Point mutants of a minibinder against a gammaproteobacterial methyltransferase domain-containing protein

The target is a methyltransferase domain-containing protein from Gammaproteobacteria.

Target sequence: MIRALSMHLLDRLTIRLFHDERQKQFSGDHARSLGWSSTESQFLRFKTMTQAINFEQKTVLDLGCGYGDFKTFLDMSCCIKSYTGVDQQSSFIKQAKSLFKHHTNCEFIKADFSATTLPKADIVVASGSLNYRARNKTYHAKVIKEMYERAEEAVIFNLLNSEHFTSSSLLEAHDPQQVLKYCLSFCPDSELITDYANEDFTIVMRHSNSSK

Starting binder sequence: FRVREYLLRRFARSFFGNITPRARRQLVRLLRRVARENRRRDPILAALASALADRLEAGDIRGARDFLIGTVEVPEYGDSADLLVYFVRLFAS

Predicted starting complex, target first:
Amino acid sequence: MIRALSMHLLDRLTIRLFHDERQKQFSGDHARSLGWSSTESQFLRFKTMTQAINFEQKTVLDLGCGYGDFKTFLDMSCCIKSYTGVDQQSSFIKQAKSLFKHHTNCEFIKADFSATTLPKADIVVASGSLNYRARNKTYHAKVIKEMYERAEEAVIFNLLNSEHFTSSSLLEAHDPQQVLKYCLSFCPDSELITDYANEDFTIVMRHSNSSK
Amino acid sequence: FRVREYLLRRFARSFFGNITPRARRQLVRLLRRVARENRRRDPILAALASALADRLEAGDIRGARDFLIGTVEVPEYGDSADLLVYFVRLFAS
Repeated sequence: MIRALSMHLLDRLTIRLFHDERQKQFSGDHARSLGWSSTESQFLRFKTMTQAINFEQKTVLDLGCGYGDFKTFLDMSCCIKSYTGVDQQSSFIKQAKSLFKHHTNCEFIKADFSATTLPKADIVVASGSLNYRARNKTYHAKVIKEMYERAEEAVIFNLLNSEHFTSSSLLEAHDPQQVLKYCLSFCPDSELITDYANEDFTIVMRHSNSSK
Repeated sequence: FRVREYLLRRFARSFFGNITPRARRQLVRLLRRVARENRRRDPILAALASALADRLEAGDIRGARDFLIGTVEVPEYGDSADLLVYFVRLFAS
């Protein structure tokens, strides 16, 4: 099954170059060290996700998983059934496989999640991985819908809030109410979460228990 | 019973029980940086990071382990304790 949705080649190259430069900046002390403000932002996003969704004993698909930091966060407070991380950056996947080599319930896949048939999971998450600018104006809508179709129970993702972040050549912000309206058009149990961080908002989409 | 406390105890015993001198020095440097960068905006986190670094620098590995475990049992520390634990787990992974 071949996905019709794919990120423009120039967008993919721009994202790869951005990540390669950041990896060089942090390689001297610790490969995973991102600095305080980046780690705090990540923590707030992950905490928001685990406050909204019960991950205990669930299968999790993490789109744009990076080094698998969400799995590290989840290990603080719950026992998930399995974790699958997907990222297009080979260096991230190589590192994540090394970091989690002794974990029996983890899998890491190098792929462009917008161009690959995604496996199903109880919960599909995307944290910080949908913020890159895309020339294809339907890209974000299609990815959000695909996440919903792959998730058995829920989707949770964050985006940059256009009220507090100005889009750039690399990063794109979105209007939270417009994204919520889109999600509500196919998922009646869609929720917008704000106020945990100035520049971020989170959307939760929950499947109906009656539709199982 | 408390799943979060149990998971932290298991992690802390393994991590501090196997920490190398090189990893210990690296963690101290990182915790000192966390403390400096958060002195004003999260003074609880800064104090916790410093206290953990002090124990590690002094060679008190068991004290460092027990200190970290104890942070999540103090309600007044709130998110600052969890953030410190998360930071140490990122370092360890």

All structures and effects on binding are computed predictions, presumably reasonable estimates but not measurements.

With binder asparagine 38 mutated to phenylalanine in helix 2, predicted binding weakens sharply. Asn38 lies against target Trp36 and forms a hydrogen bond with it, whereas the mutant cannot be placed reliably on the target. A bulky ring may not fit here, although there are no dependable new contacts to confirm this. The starting design is retained.

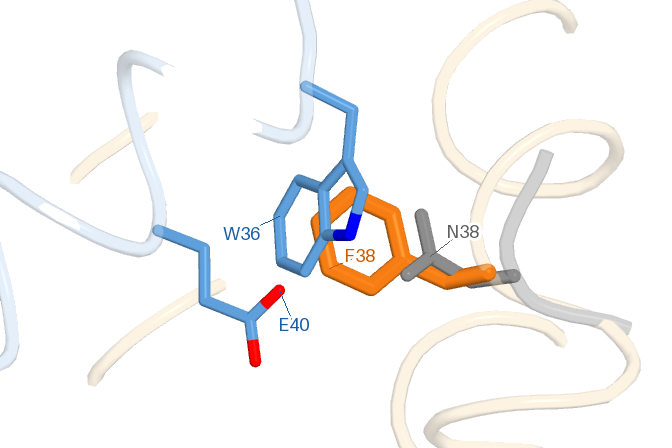
Binder asparagine 38 to phenylalanine, overlaid on the earlier pose near target Trp36 and Glu40, with the old side chain gray, the new one orange and target residues blue. Only one of the repeated predictions is pictured each time, with dashes for its possible hydrogen bonds; a bond that most other predictions lack is treated as absent in the text.

After mutation of binder leucine 90 to phenylalanine in helix 5, predicted affinity stands far below that of the starting design. Leu90 contacts target Asp69 and Thr72, while Phe90 keeps only Asp69. The binder shifts, and its Phe1 gains contacts with target Lys47, Phe73 and Ser77, but these do not compensate. The site probably suits the size and shape of leucine better than a rigid ring, and Leu90 stays.

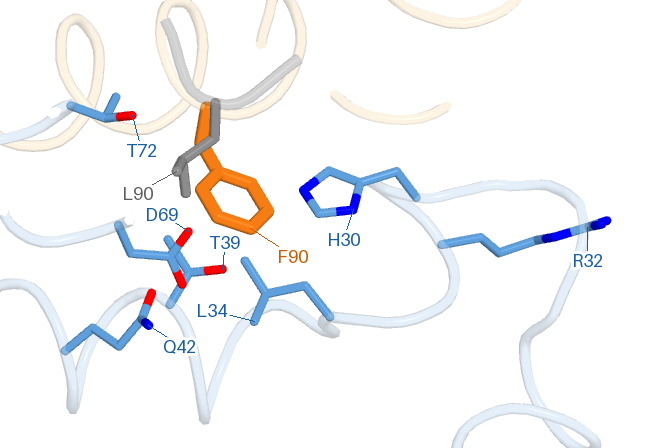
Binder leucine 90 to phenylalanine, with target residues including Gln42, Asp69 and Thr72.

Mutating arginine 4 to serine, in the binder's N-terminal loop, gives a predicted improvement on the starting design. Arg4 only grazes target Met76. Ser4 forms a hydrogen bond between its own backbone and that of Met76, and rests against target Ser77. Because the bond uses main-chain atoms, the likely benefit of serine is that a small side chain lets the loop approach the target. This mutant becomes the best design so far.

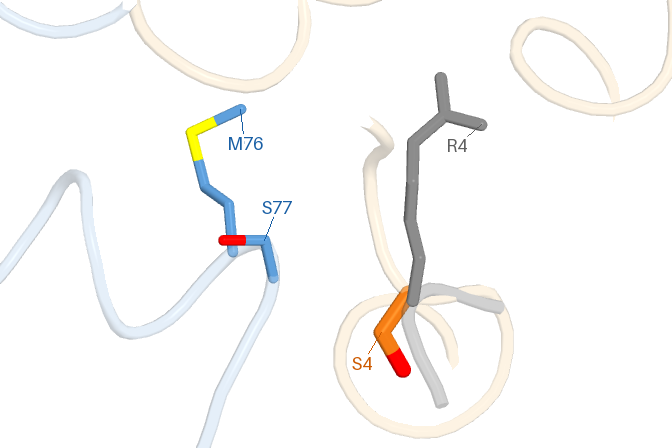
Binder arginine 4 to serine, beside target Met76 and Ser77.

For binder phenylalanine 1 to histidine, in the same loop, predicted binding goes down. Phe1 sits against target Lys47, Phe73, Met76 and Ser77. In a shifted pose, His1 contacts target Thr50 and Phe73 and forms a hydrogen bond with Ser77, while binder Val3 reaches target Met76. The new bond apparently cannot replace a larger, nonpolar ring on this partly hydrophobic patch, and Phe1 is kept.

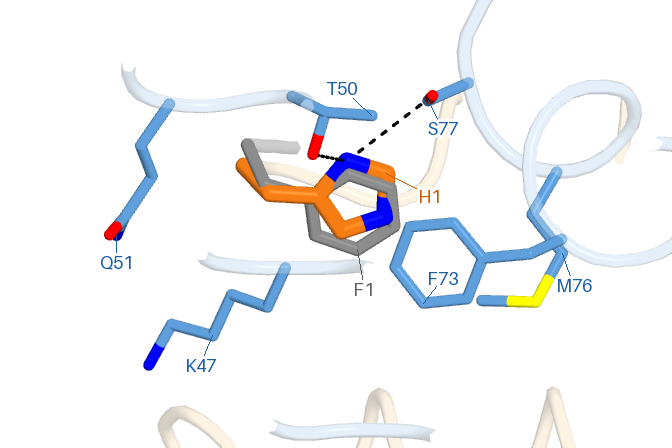
Binder phenylalanine 1 to histidine, with the old binder overlaid on the new pose near target Lys47, Thr50, Phe73, Met76 and Ser77.

Introducing leucine 83 to phenylalanine into binder helix 5 leaves the modelled grip on the target about the same. Leu83 touches target Trp36, Glu40 and Phe43. Phe83 exchanges Trp36 for target Thr39, and binder Glu37 picks up the contact with Trp36. The contacts seem to be redistributed without net benefit, so the mutation is not carried forward.

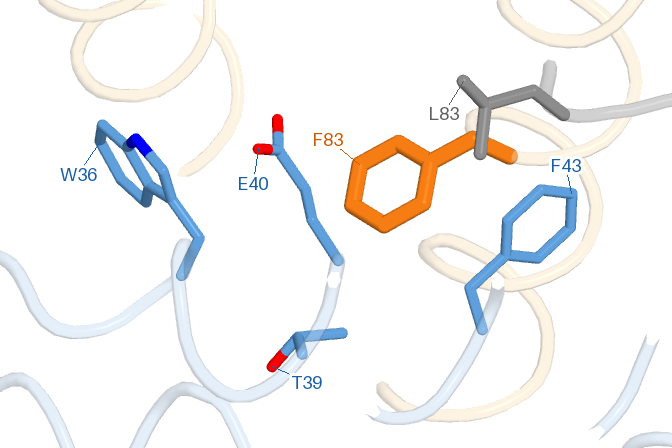
Binder leucine 83 to phenylalanine, among target Trp36, Thr39, Glu40 and Phe43.

With binder arginine 89 mutated to methionine in helix 5, predicted binding holds steady. Both side chains lie against target Asp75 and Met76, and in the mutant binder Leu7 also reaches target Cys79. This suggests that the long aliphatic part of arginine matters more here than its charge. Arg89 remains.

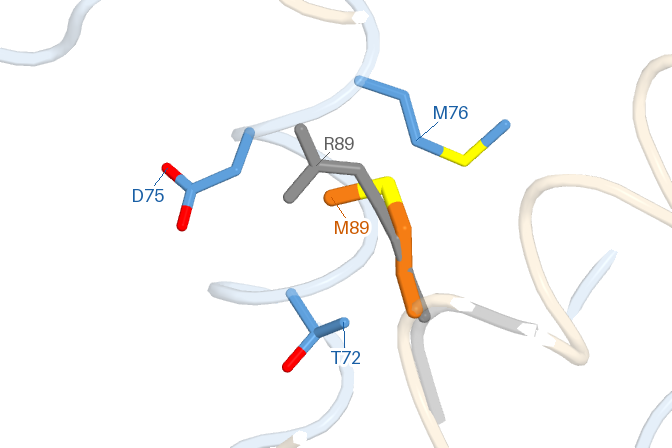
Binder arginine 89 to methionine, near target Thr72, Asp75 and Met76.

After mutation of binder leucine 45 to tryptophan in helix 3, computed affinity stands roughly level with that of the best design so far. Leu45 makes a nonpolar contact with target Trp36, whereas Trp45 forms a hydrogen bond with target Glu40. One interaction appears to offset the loss of the other, and the mutation is not adopted.

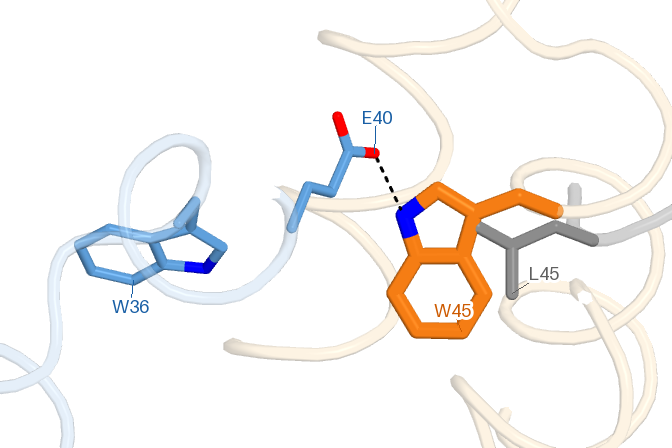
Binder leucine 45 to tryptophan, with target Trp36 and Glu40.

Mutating phenylalanine 87 to tyrosine in binder helix 5 yields a predicted improvement on the best design so far. Phe87 touches target Trp36 and Thr39, and Tyr87 retains only Thr39. However, the binder repositions, bringing its Arg41 against target Gly35 and giving its Leu90 a backbone hydrogen bond to target Arg12. The added hydroxyl has no evident bonding partner, so the gain may come indirectly from the new pose. Tyr87 is carried forward alongside Ser4.

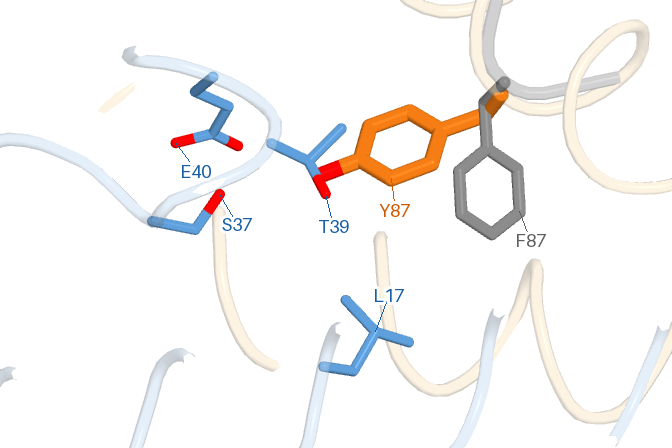
Binder phenylalanine 87 to tyrosine, with the old binder overlaid on the new pose near target Leu17, Ser37, Thr39 and Glu40.

For binder aspartate 82 to proline, also in helix 5, predicted binding goes up. Both residues contact target Phe43, so the contacts alone do not explain the gain. Proline often disrupts helices, but here its ring may hold the backbone in a useful conformation while presenting a compact, uncharged surface to Phe43. Pro82 joins the best design so far.

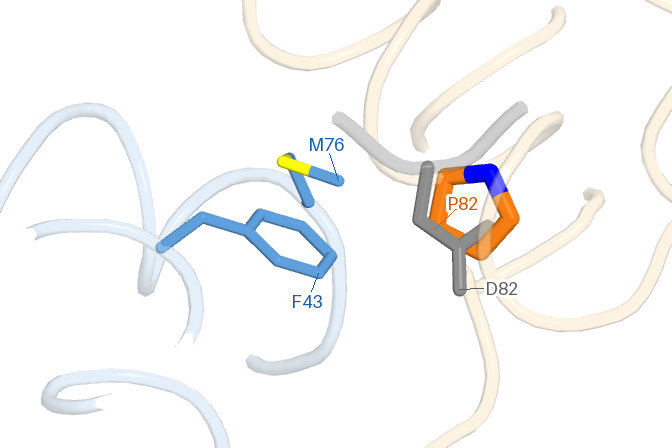
Binder aspartate 82 to proline, with target Phe43 and Met76.

Introducing leucine 90 to glutamine into binder helix 5 loosens the modelled grip on the target. Leu90 contacts target Asp69 and Thr72 and makes the backbone hydrogen bond to Arg12. Gln90 replaces these with a hydrogen bond to target Gln42. The pose also moves, and binder Arg41 loses its packing and hydrogen bond with target Gly35. Together with the phenylalanine mutant, this points to a preference for a medium-sized aliphatic side chain, and leucine is retained.

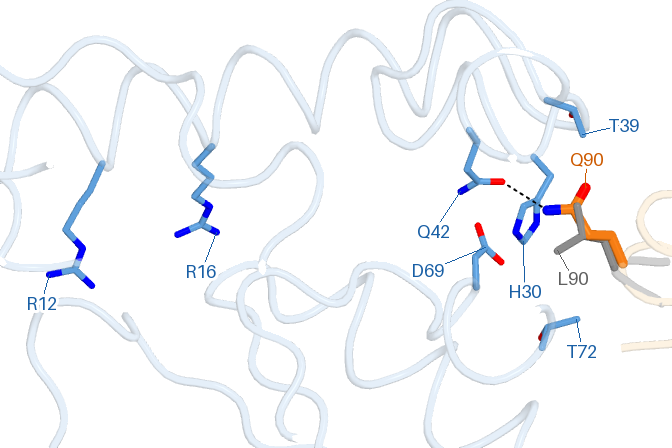
Binder leucine 90 to glutamine, with target residues including Arg12, Gln42, Asp69 and Thr72.

With binder arginine 33 mutated to tryptophan in helix 2, predicted binding weakens. Arg33 makes only glancing contact with target Thr14 and Leu17. Trp33 settles against target Trp36, but binder Arg41 again loses its hold on target Gly35, including the hydrogen bond to its backbone. The new aromatic contact may cost more at this target loop than it contributes. The mutant is set aside.

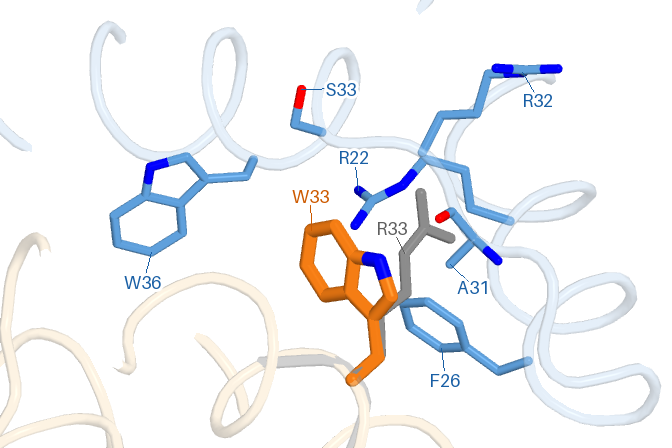
Binder arginine 33 to tryptophan, with the old binder overlaid on the new pose near target residues including Phe26, Arg32 and Trp36.

After mutation of binder asparagine 38 to serine, expected affinity is about level with that of the best design so far. In this background Asn38 forms a hydrogen bond with target Glu40, which the shorter Ser38 scarcely reaches. The bond therefore seems dispensable, and the earlier loss with phenylalanine more likely reflects bulk, although the backgrounds differ. Asn38 is kept.

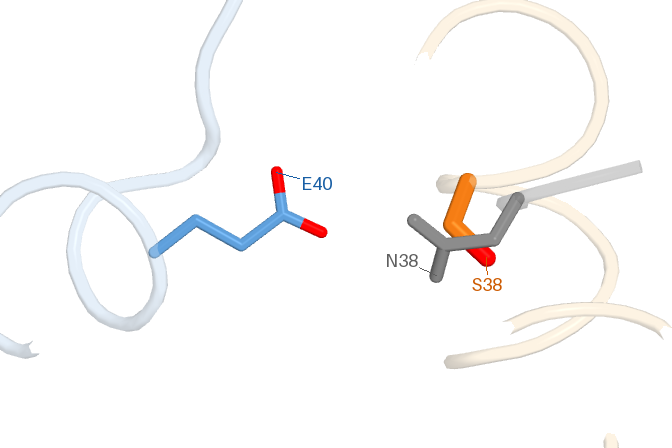
Binder asparagine 38 to serine, beside target Glu40.

Mutating proline 82 to leucine in binder helix 5 produces a predicted regression from the best design so far. Leu82 contacts target Phe43, as proline and aspartate do, so the contacts again offer no explanation. Since leucine is also nonpolar, the advantage of proline probably involves its compact shape or constrained backbone. Pro82 stays.

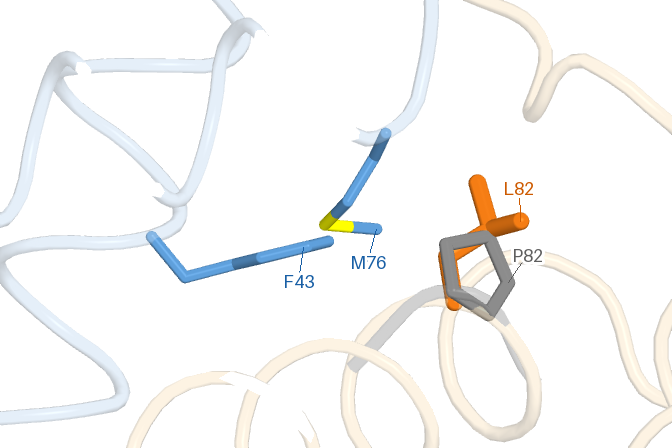
Binder proline 82 to leucine, with target Phe43 and Met76.

For binder valine 85 to leucine in helix 5, predicted binding is essentially unchanged. Either side chain rests on target Met76, and the extra carbon brings no new partner. The position appears to accept either aliphatic residue, and Val85 is retained.

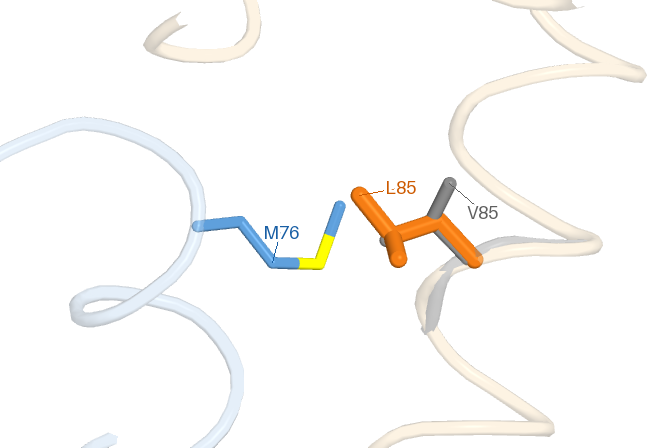
Binder valine 85 to leucine, beside target Met76.

Introducing arginine 22 to proline into binder helix 2 leaves the modelled grip on the target much as it is. Neither residue makes a persistent contact with the target, which is consistent with the neutral result. The mutation is not carried forward.

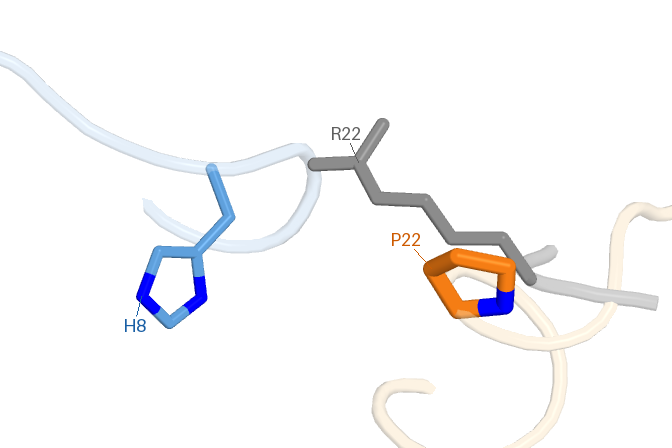
Binder arginine 22 to proline, with target His8.

The best design overall combines arginine 4 to serine, phenylalanine 87 to tyrosine and aspartate 82 to proline. Its predicted binding is far better than that of the starting design, and its interface is modelled with confidence.

Final binder sequence: FRVSEYLLRRFARSFFGNITPRARRQLVRLLRRVARENRRRDPILAALASALADRLEAGDIRGARDFLIGTVEVPEYGDSAPLLVYYVRLFAS

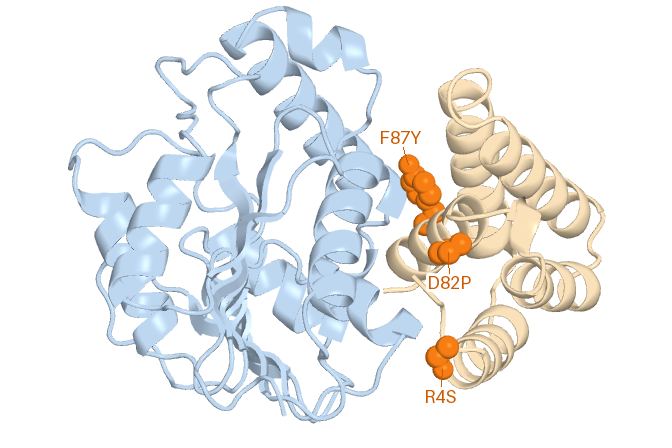
The whole final complex, with the target pale blue, the binder pale orange and side chains that differ from the start shown as orange spheres.

The predictions favor a binder that covers target Phe43, Phe73 and Met76 with nonpolar and aromatic side chains, mainly from helix 5. Binder Tyr86 spans this patch and forms a hydrogen bond with target Gln42, while binder Asp79 and Arg41 form salt bridges with target Lys47 and Glu40, respectively. These three binder positions are not mutated, so their importance is inferred from contacts alone. Among the residues compared in helix 5, the predictions prefer compact, rigid proline at 82, tyrosine at 87 and aliphatic leucine at 90, while 83, 85 and 89 tolerate the nonpolar replacements tried. In the binder's N-terminal loop they favor a nonpolar aromatic ring at 1 and a small residue at 4, whose backbone pairs with target Met76.

The changes to avoid in the binder are a bulky ring at 38, phenylalanine or glutamine at 90, histidine at 1, leucine at 82 and tryptophan at 33. In these models, a new hydrogen bond or aromatic contact often fails to help when it displaces existing interactions, such as those of binder Arg41 with the target loop at Gly35.